The surface covered by the antibody Fv spanned several helices and loops of an HTH bat-type domain-containing protein from Nitrososphaerota, represented here by a sequence that may be a single domain. It comprised a nonpolar helical patch, an acidic loop, and charged residues near the N terminus. All structures and binding effects described here were computed, and none was measured.

Target sequence: MVTEKDESTLLLTFLHNMGYVDEERAVEVGELSAALDLDTERVEEILRRLESDGYVARTRQRGGMVSFYLTGKGVIRVCSIYT

Starting Fv: VH: QVQLQESGGGLVQPRGSLKLSCAASGFTFSSSLMNWVRQAPGKGLEWVARINAASQGYATYYADSVRDRFTISRDDSQSMLYLQMNNLKTEDTGIYYCVRTVSVYDSNYWGQGTTLTVSS VL: DIQLTQSPSSLAVSAGEKVTMNCKSSQNPPFEILLSMLLAWYRQKPGQSPKLLIYWASTRASGVPDRFTGSGSGTDFTLTISSVQAEDLAVYYCKQTLFGTTFGGGTKLEIK

Computed backbone of the complex, before any changes:
Amino acid sequence: MVTEKDESTLLLTFLHNMGYVDEERAVEVGELSAALDLDTERVEEILRRLESDGYVARTRQRGGMVSFYLTGKGVIRVCSIYT
Amino acid sequence: QVQLQESGGGLVQPRGSLKLSCAASGFTFSSSLMNWVRQAPGKGLEWVARINAASQGYATYYADSVRDRFTISRDDSQSMLYLQMNNLKTEDTGIYYCVRTVSVYDSNYWGQGTTLTVSS
Amino acid sequence: DIQLTQSPSSLAVSAGEKVTMNCKSSQNPPFEILLSMLLAWYRQKPGQSPKLLIYWASTRASGVPDRFTGSGSGTDFTLTISSVQAEDLAVYYCKQTLFGTTFGGGTKLEIK
């Protein structure tokens, strides 16, 4: 049952729906910020918390830019919200 | 504490130009995505343009109705947002709002608006 | 770009009556859940800037009276005012922010 309406759920759902679910399919923080019209600092704060909880992971791609994707735990979390 | 104040509106003839300004305070302007939204007299709200933060290369986006005529820009050192409007048309008449969105829970922060009138 | 179509464009009711207005999105699957998370309703009283009423399709913003109810999911969303009061004279807009900001055309509410 979905009982939490917060930006963490929004980010997790966006990452899942866009297919950012492994190191080869990851998204830069700026692209997340632009797609959701949220401040970049806010997005970074939420991603750090999600990473700390094991729901997302970071990777470095092309020129060292940091990107994020859902871990297996993150995918399970999103699926549990919407079943 | 977030404050947005638009200025620079006025009366302009068709094909004229005008530059709007928005002074921002009470938040970290340099990391915010900033928007212009307009409202024609007696009409609905229309999004006009957005400029992204420095971390996204200040990427800009425009509604089709203003593309190639309007230019959004910002000065992070002065916490200022701008809209340069060229080749103005009568349908550009309206109130122009400076808008910041922080999160889905918070109210979007809107200025009080500045009025542009494009008339012969 | 996502389009939001509001209906009706205007309506007039007596104080105490129930009002329902609709917002329909052009967004196709699979983004219906995200759209619901990013769907908001605003009230713009005469001469004022718009104010947030509802976010996340159905959650009232702080200070918004219980008579305002947001509902819907997928592509179809509804704002209901259960018992209209005189101060509810306004134009109501839906808004979404997925891949850019879009407003509906508005519903003007008049009180007879």

Heavy- and light-chain residues carry the prefixes H: and L:, and unprefixed residues belong to the target. Numbering is sequential along each chain. In the starting model, the light chain covered Leu10, Thr13, Phe14, Met18 and Tyr82, while the heavy chain met Gly30, Ser33, Ala34 and Asp39 to Glu41. Both chains reached Lys5 and Asp6. Each candidate was made from, and compared with, the current lead, initially the starting Fv.

Candidate 1 carried L:L38K, replacing a CDR-L1 leucine that packed against Leu10. The modelled interaction was essentially unchanged, and the starting Fv remained the lead. The lysine still touched Leu10, added contact with Leu36 and hydrogen-bonded to its backbone. Its aliphatic stem probably stood in for leucine, while any gain may have been offset by losses elsewhere, including hydrogen bonds from H:Val104 to Glu7 and from L:Thr101 to Asp37.

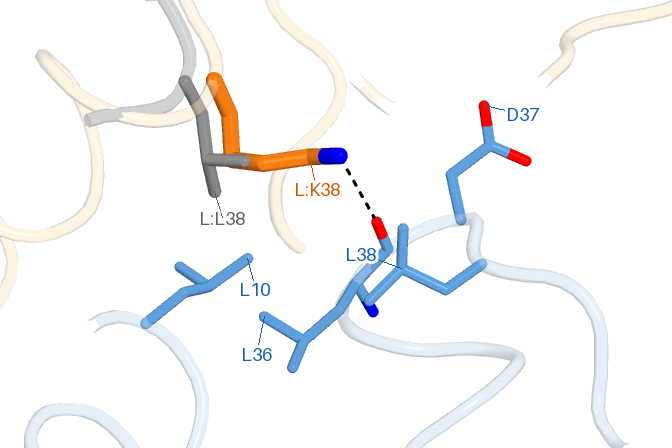
L:L38K near Leu10, Leu36 and Asp37, with the old side chain gray, the new one orange and target residues blue. These views use one predicted model apiece and draw its polar contacts as dashes; only those that persist from model to model count as bonds in the text.

Candidate 2, H:R50W/H:R100Y, exchanged two arginines for aromatics. H:Arg50 in CDR-H2 had hydrogen-bonded to the Ala34 backbone, and H:Arg100 in CDR-H3 had formed a salt bridge with Asp39. The pair was disfavored by the calculation. No reliable binding geometry emerged. Removing two positive charges beside an acidic loop was a plausible cause, although neither change was isolated.

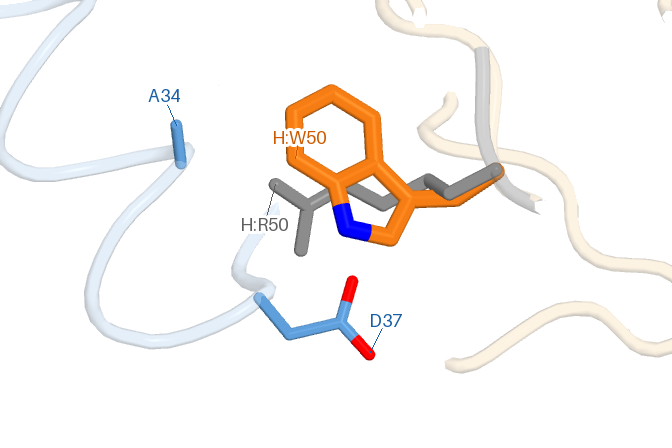
H:R50W laid onto the earlier design's pose, with Ala34 and Asp37.

Candidate 3 combined H:L33V/H:Y105S. H:Leu33 in CDR-H1 had only grazed Ser33, Ala34 and Asp37 to Asp39, whereas H:Tyr105 in CDR-H3 had lain across Lys5, Asp6 and Glu7, hydrogen-bonding to the backbone of the latter two. The combination was expected to enhance affinity and became the current lead. H:Val33 made a backbone hydrogen bond to Asp39, and H:Arg50 gained bonds to Ser33 and the Leu38 backbone, while H:Ser105 scarcely reached Glu7. The shorter valine may have let the heavy chain settle against the acidic loop, but the two contributions could not be separated here.

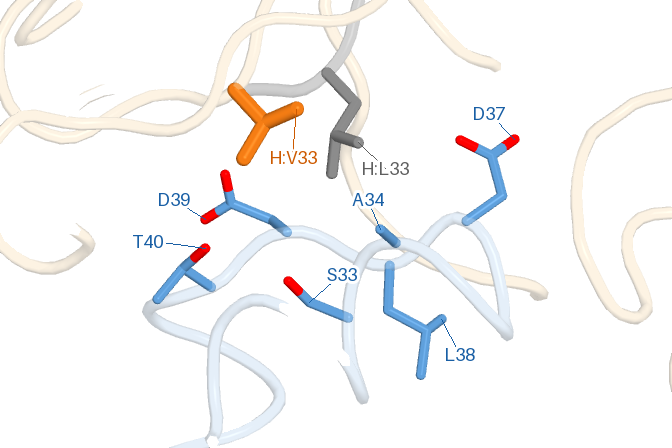
H:L33V with Ser33, Ala34 and Asp37 to Thr40.

In candidate 4, H:R50S shortened an arginine that now hydrogen-bonded to Ser33 and the Leu38 backbone, rested on Ala34 and formed a salt bridge with Asp37. The modelled interaction became much weaker. Serine held no persistent target contact, and new bonds from H:Asn52 to Thr40 and H:Asn108 to Asp37 did not compensate. The site apparently needed arginine's reach, charge and multiple hydrogen-bond donors.

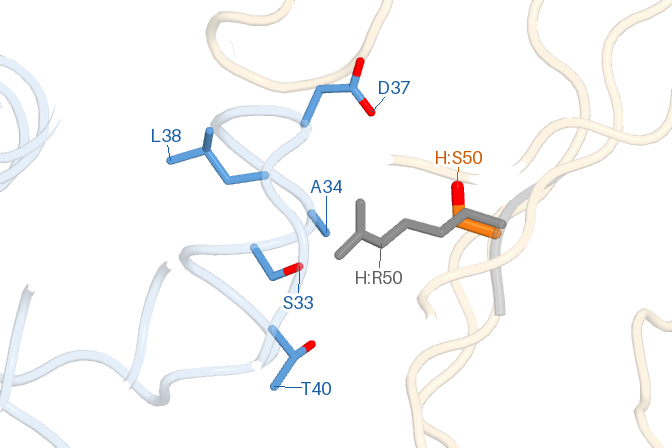
H:R50S with Ser33, Ala34, Asp37, Leu38 and Thr40.

Candidate 5 introduced L:L98D in CDR-L3, where leucine had packed against Phe14. This was expected to reduce affinity sharply. The complex could not be modelled with confidence, probably because a carboxylate pressed against an aromatic ring would give up hydration without gaining a polar partner.

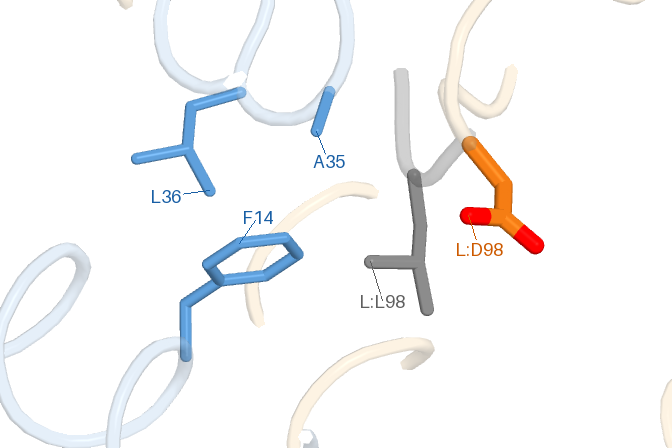
L:L98D with Phe14, Ala35 and Leu36.

Candidate 6, L:F31M/L:L98F, altered the same leucine on Phe14 together with a CDR-L1 phenylalanine lying against Asn17 and Met18. The calculation disfavored it. L:Met31 retained both neighbors, and L:Phe98 touched Met18 as well as Phe14, so lost packing partners did not explain the result. Side-chain shape may have mattered at one or both sites, beyond hydrophobicity alone.

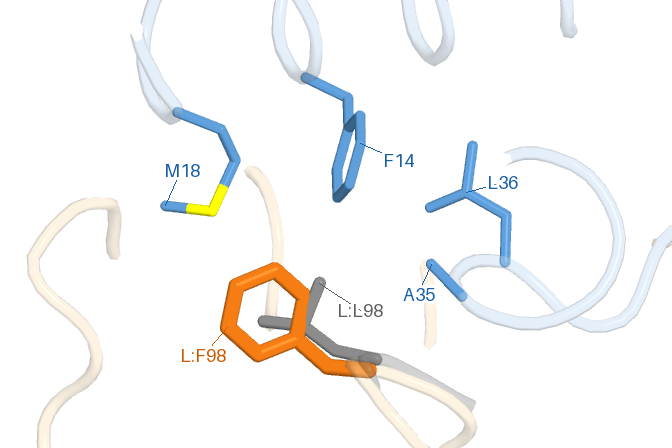
L:L98F with Phe14, Met18, Ala35 and Leu36.

Candidate 7 was H:R50S/L:T59E, pairing removal of the arginine that engaged Ser33, Ala34, Asp37 and Leu38 with a change to a CDR-L2 threonine at the fringe of Lys5. The modelled interaction was weaker than that of the current lead. H:Ser50 again lacked a lasting contact, while L:Glu59 formed a salt bridge with Lys5. The penalty was milder than for H:R50S alone, suggesting that the new charge pair offered partial compensation.

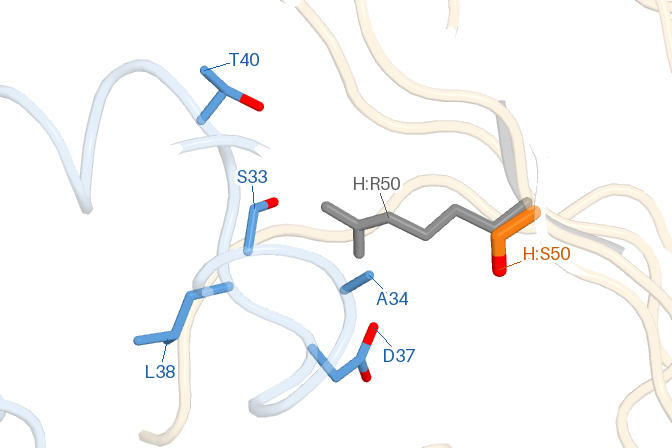
H:R50S with Ser33, Ala34, Asp37, Leu38 and Thr40.

Candidate 8 changed adjacent CDR-L1 residues through L:M37K/L:L38F. The methionine had covered Thr9 and Leu10, and the leucine had also touched Leu10. The pair was strongly disfavored by the calculation and yielded no dependable pose. A charge at L:37, a rigid ring at L:38, or both could have disrupted packing around Leu10. The earlier tolerance of lysine at L:38 therefore did not guarantee tolerance next door.

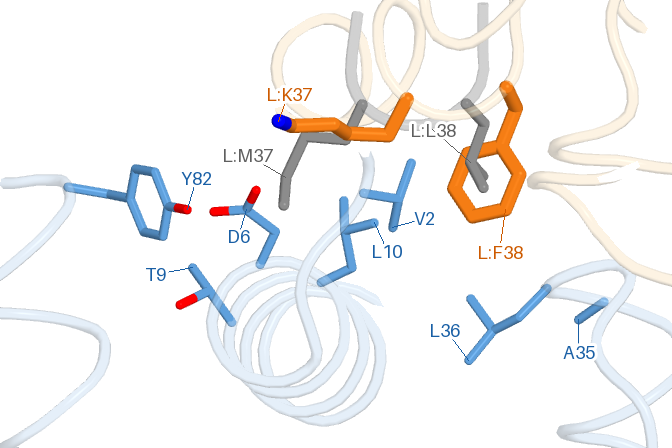
L:M37K/L:L38F with Asp6, Thr9, Leu10, Leu36 and Tyr82.

In candidate 9, H:V33K/L:M37V replaced the valine whose backbone bonded to Asp39 and the methionine covering Thr9 and Leu10. A large reduction in affinity was expected. The binding mode was left uncertain. Despite the nearby acidic residues, lysine may have been too long for H:33, and valine may have been too short to reach Leu10 from L:37; either could have been responsible.

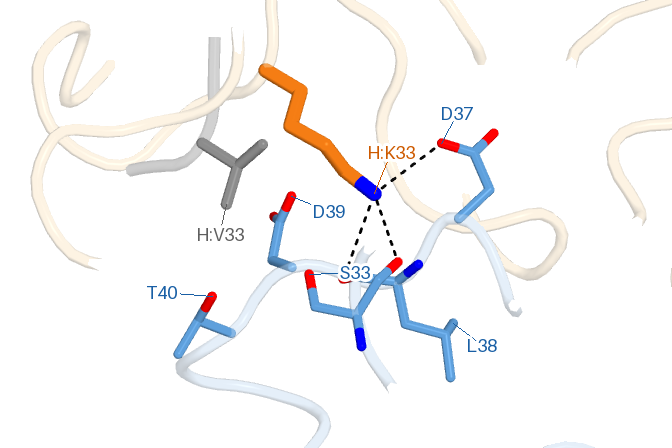
H:V33K with Ser33 and Asp37 to Thr40.

Candidate 10 carried H:V104I/L:T97V. The CDR-H3 valine had touched Glu7 and bonded to it through its backbone, and the CDR-L3 threonine had bonded to the Leu36 backbone and packed on Asp37. The calculation showed no clear preference, so the current lead was retained. H:Ile104 kept its Glu7 contacts and extended to Leu10 and Leu38, while L:Val97 touched Leu36 and Asp37 without the hydrogen bond. Added packing may have balanced the polar loss, or both effects may have been small.

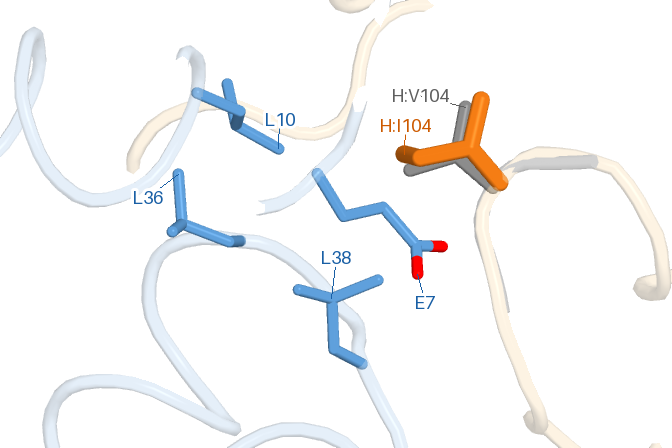
H:V104I with Glu7, Leu10, Leu36 and Leu38.

Candidate 11, L:I33M/L:S58Y, changed a CDR-L1 isoleucine resting on Tyr82 and a CDR-L2 serine hydrogen-bonded to Lys5. The modelled interaction weakened. Methionine still reached Tyr82, but tyrosine found no stable partner, and L:Met37 lost touch with Thr9. Loss of the Lys5 bond was a possible cause, though a poorer fit of the flexible methionine could not be excluded.

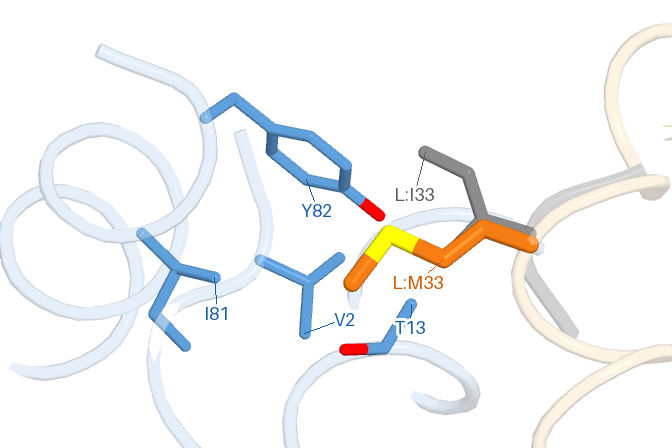
L:I33M with Val2, Thr13, Ile81 and Tyr82.

Candidate 12 combined H:S55A/L:L34R. The CDR-H2 serine had made only glancing contact with Thr40, Glu44 and Met65, whereas the CDR-L1 leucine had nestled against Thr13, Phe14 and Asn17. These changes were expected to reduce affinity greatly, and no convincing complex was obtained. Placing a bulky, charged arginine on the uncharged helix face seemed the likelier cause, but it was not tested alone.

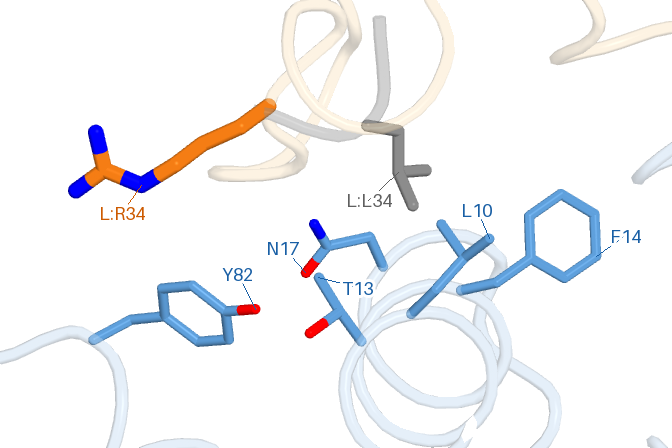
L:L34R with Leu10, Thr13, Phe14, Asn17 and Tyr82.

Candidate 13 added a side chain through L:G100S, at a CDR-L3 glycine that just brushed Ala34 and Ala35. It was disfavored by the calculation. Serine made no consistent target contact, and the bond from neighboring L:Thr101 to Asp37 disappeared, although that had also happened in neutral candidates. Glycine may have allowed a loop conformation less accessible to other residues.

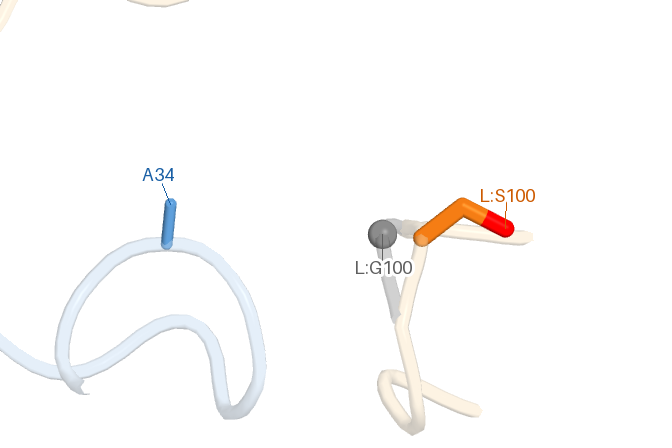
L:G100S with Ala34.

Candidate 14 was L:P30Q/L:T97S. The CDR-L1 proline had lain at the edge of Asn17, and the CDR-L3 threonine had bonded to the Leu36 backbone and touched Asp37. The modelled interaction became stronger, and both changes passed into the current lead. L:Gln30 remained peripheral, L:Ser97 kept only the packing on Asp37, and H:Thr101 lost its contacts with that aspartate. The contacts thus did not explain the gain, which may have reflected relaxation of either loop.

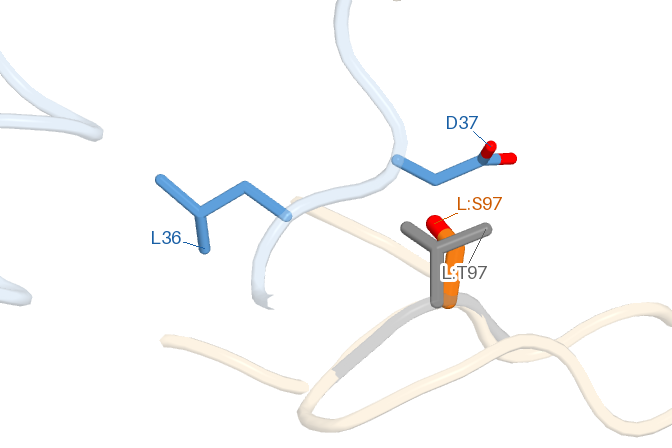
L:T97S with Leu36 and Asp37.

Candidate 15 made the change L:L35I, at a CDR-L1 leucine with no sustained target contact. It was expected to enhance affinity and was adopted as the current lead. Isoleucine likewise stayed clear of the target, but L:Leu38 gained packing against Leu36, while L:Thr101 lost its bond to Asp37. The effect was presumably indirect, with the β-branched side chain adjusting how the loop presented its other hydrophobic residues.

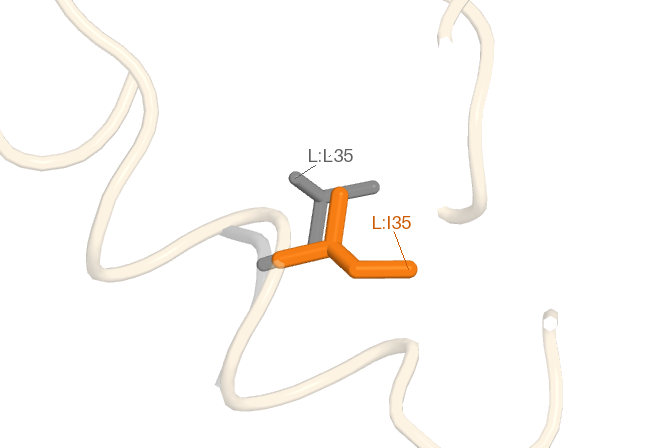
L:L35I, with no target residue close enough to be drawn.

In candidate 16, H:N52L/L:G100P replaced a CDR-H2 asparagine loosely adjoining Gly30, Ser33 and Thr40, and the glycine beside Ala34 and Ala35. The calculation disfavored the pair. Leucine packed on Gly30 and Ala34, and proline had no lasting contact. H:Arg50 shifted toward Asp37 and the Ala34 backbone, giving up its bonds to Ser33 and Leu38. Leucine may have displaced the arginine, or proline may have distorted CDR-L3, in keeping with the earlier cost of replacing that glycine.

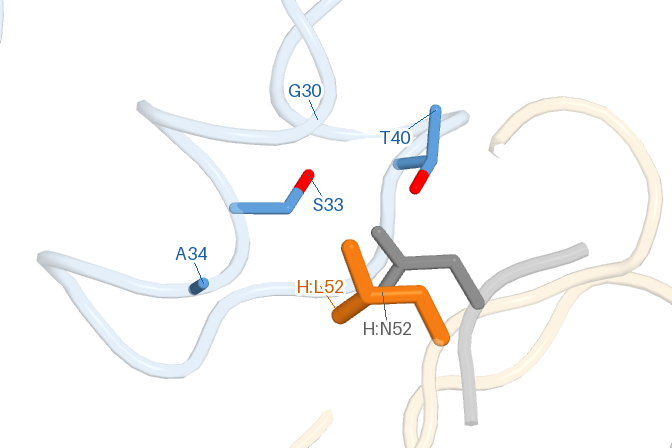
H:N52L with Gly30, Ser33, Ala34 and Thr40.

Candidate 17 carried H:V33L/H:A53P. The valine had packed against Asp39 and bonded to it through its backbone, while the CDR-H2 alanine had no regular target partner. The modelled interaction became far weaker. H:Leu33 kept the backbone bond and touched Ser33, and H:Pro53 met Thr40. H:Arg50 gained a salt bridge with Asp37 but lost its contacts with Ser33, Ala34 and Leu38, suggesting that one or both changes had pushed it from its preferred position.

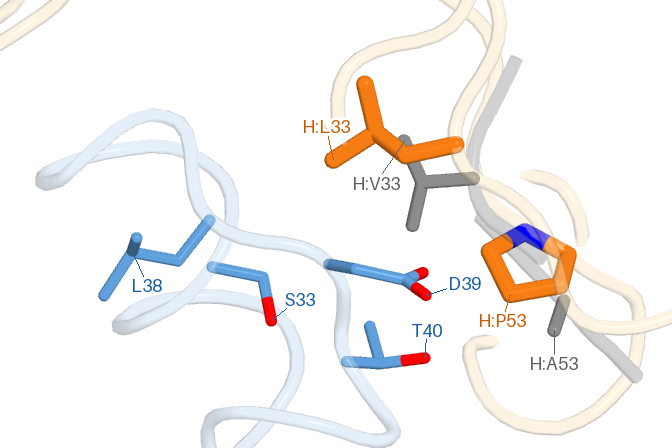
H:V33L/H:A53P with Ser33, Leu38, Asp39 and Thr40.

Candidate 18 applied H:V33L alone, restoring the starting residue in place of the valine that packed on and bonded to Asp39. It was strongly disfavored by the calculation. Leucine touched Asp37 instead, and H:Arg50 again lost Ser33, Ala34 and Leu38; a salt bridge from H:Arg100 to Asp39 did not make up the difference. This isolated the value of valine in the current lead. Because leucine fared badly both with and without the Asp39 backbone bond, the likelier explanation was that compact valine left room for the arginine's network.

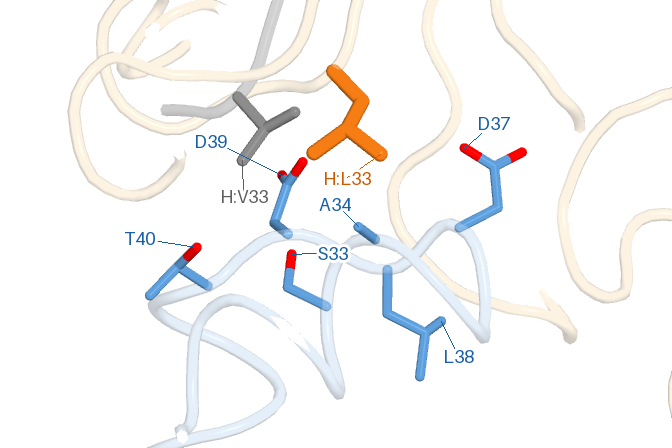
H:V33L with Ser33, Ala34 and Asp37 to Thr40.

The best design overall was candidate 15, which carried H:L33V/H:Y105S/L:P30Q/L:L35I/L:T97S. Its interface was modelled with confidence, and it was expected to bind much more strongly than the starting Fv.

Final Fv: VH: QVQLQESGGGLVQPRGSLKLSCAASGFTFSSSVMNWVRQAPGKGLEWVARINAASQGYATYYADSVRDRFTISRDDSQSMLYLQMNNLKTEDTGIYYCVRTVSVSDSNYWGQGTTLTVSS VL: DIQLTQSPSSLAVSAGEKVTMNCKSSQNPQFEILISMLLAWYRQKPGQSPKLLIYWASTRASGVPDRFTGSGSGTDFTLTISSVQAEDLAVYYCKQSLFGTTFGGGTKLEIK

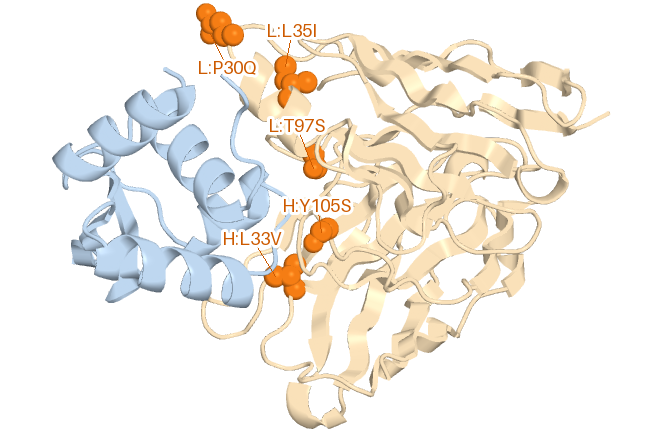
The final complex, with the target pale blue, the binder pale orange and side chains that differ from the start as orange spheres.

Along the stretch from Ser33 to Asp39, the predictions favored arginine at H:50, positioned to hydrogen-bond with Ser33 and the Leu38 backbone, and a compact valine at H:33 against Asp39. In the final model, L:Lys95 paired with Asp37 and H:Val102 added a backbone bond to Asp39, though neither position was varied. A salt bridge to this loop did not by itself ensure a stronger modelled interaction.

On the helical patch, the predictions favored aliphatic residues at L:34 and L:98 against Phe14 and methionine at L:37 against Leu10. L:Phe31 and L:Phe99 covered Met18, and L:Ile33 covered Tyr82. Only L:98 among these was changed singly, so the other preferences were less certain. Near Lys5, the results were consistent with a small hydrogen-bonding residue at L:58 and hinted at a benefit from glutamate at L:59. Loop shape also appeared to matter, with isoleucine favored at L:35 and glycine at L:100, while H:Tyr105 and the L:Thr97 hydrogen bond could be given up in favored candidates. The changes to avoid, according to the calculations, were shortening H:Arg50, lengthening H:Val33, replacing L:Gly100 and introducing charge against Phe14.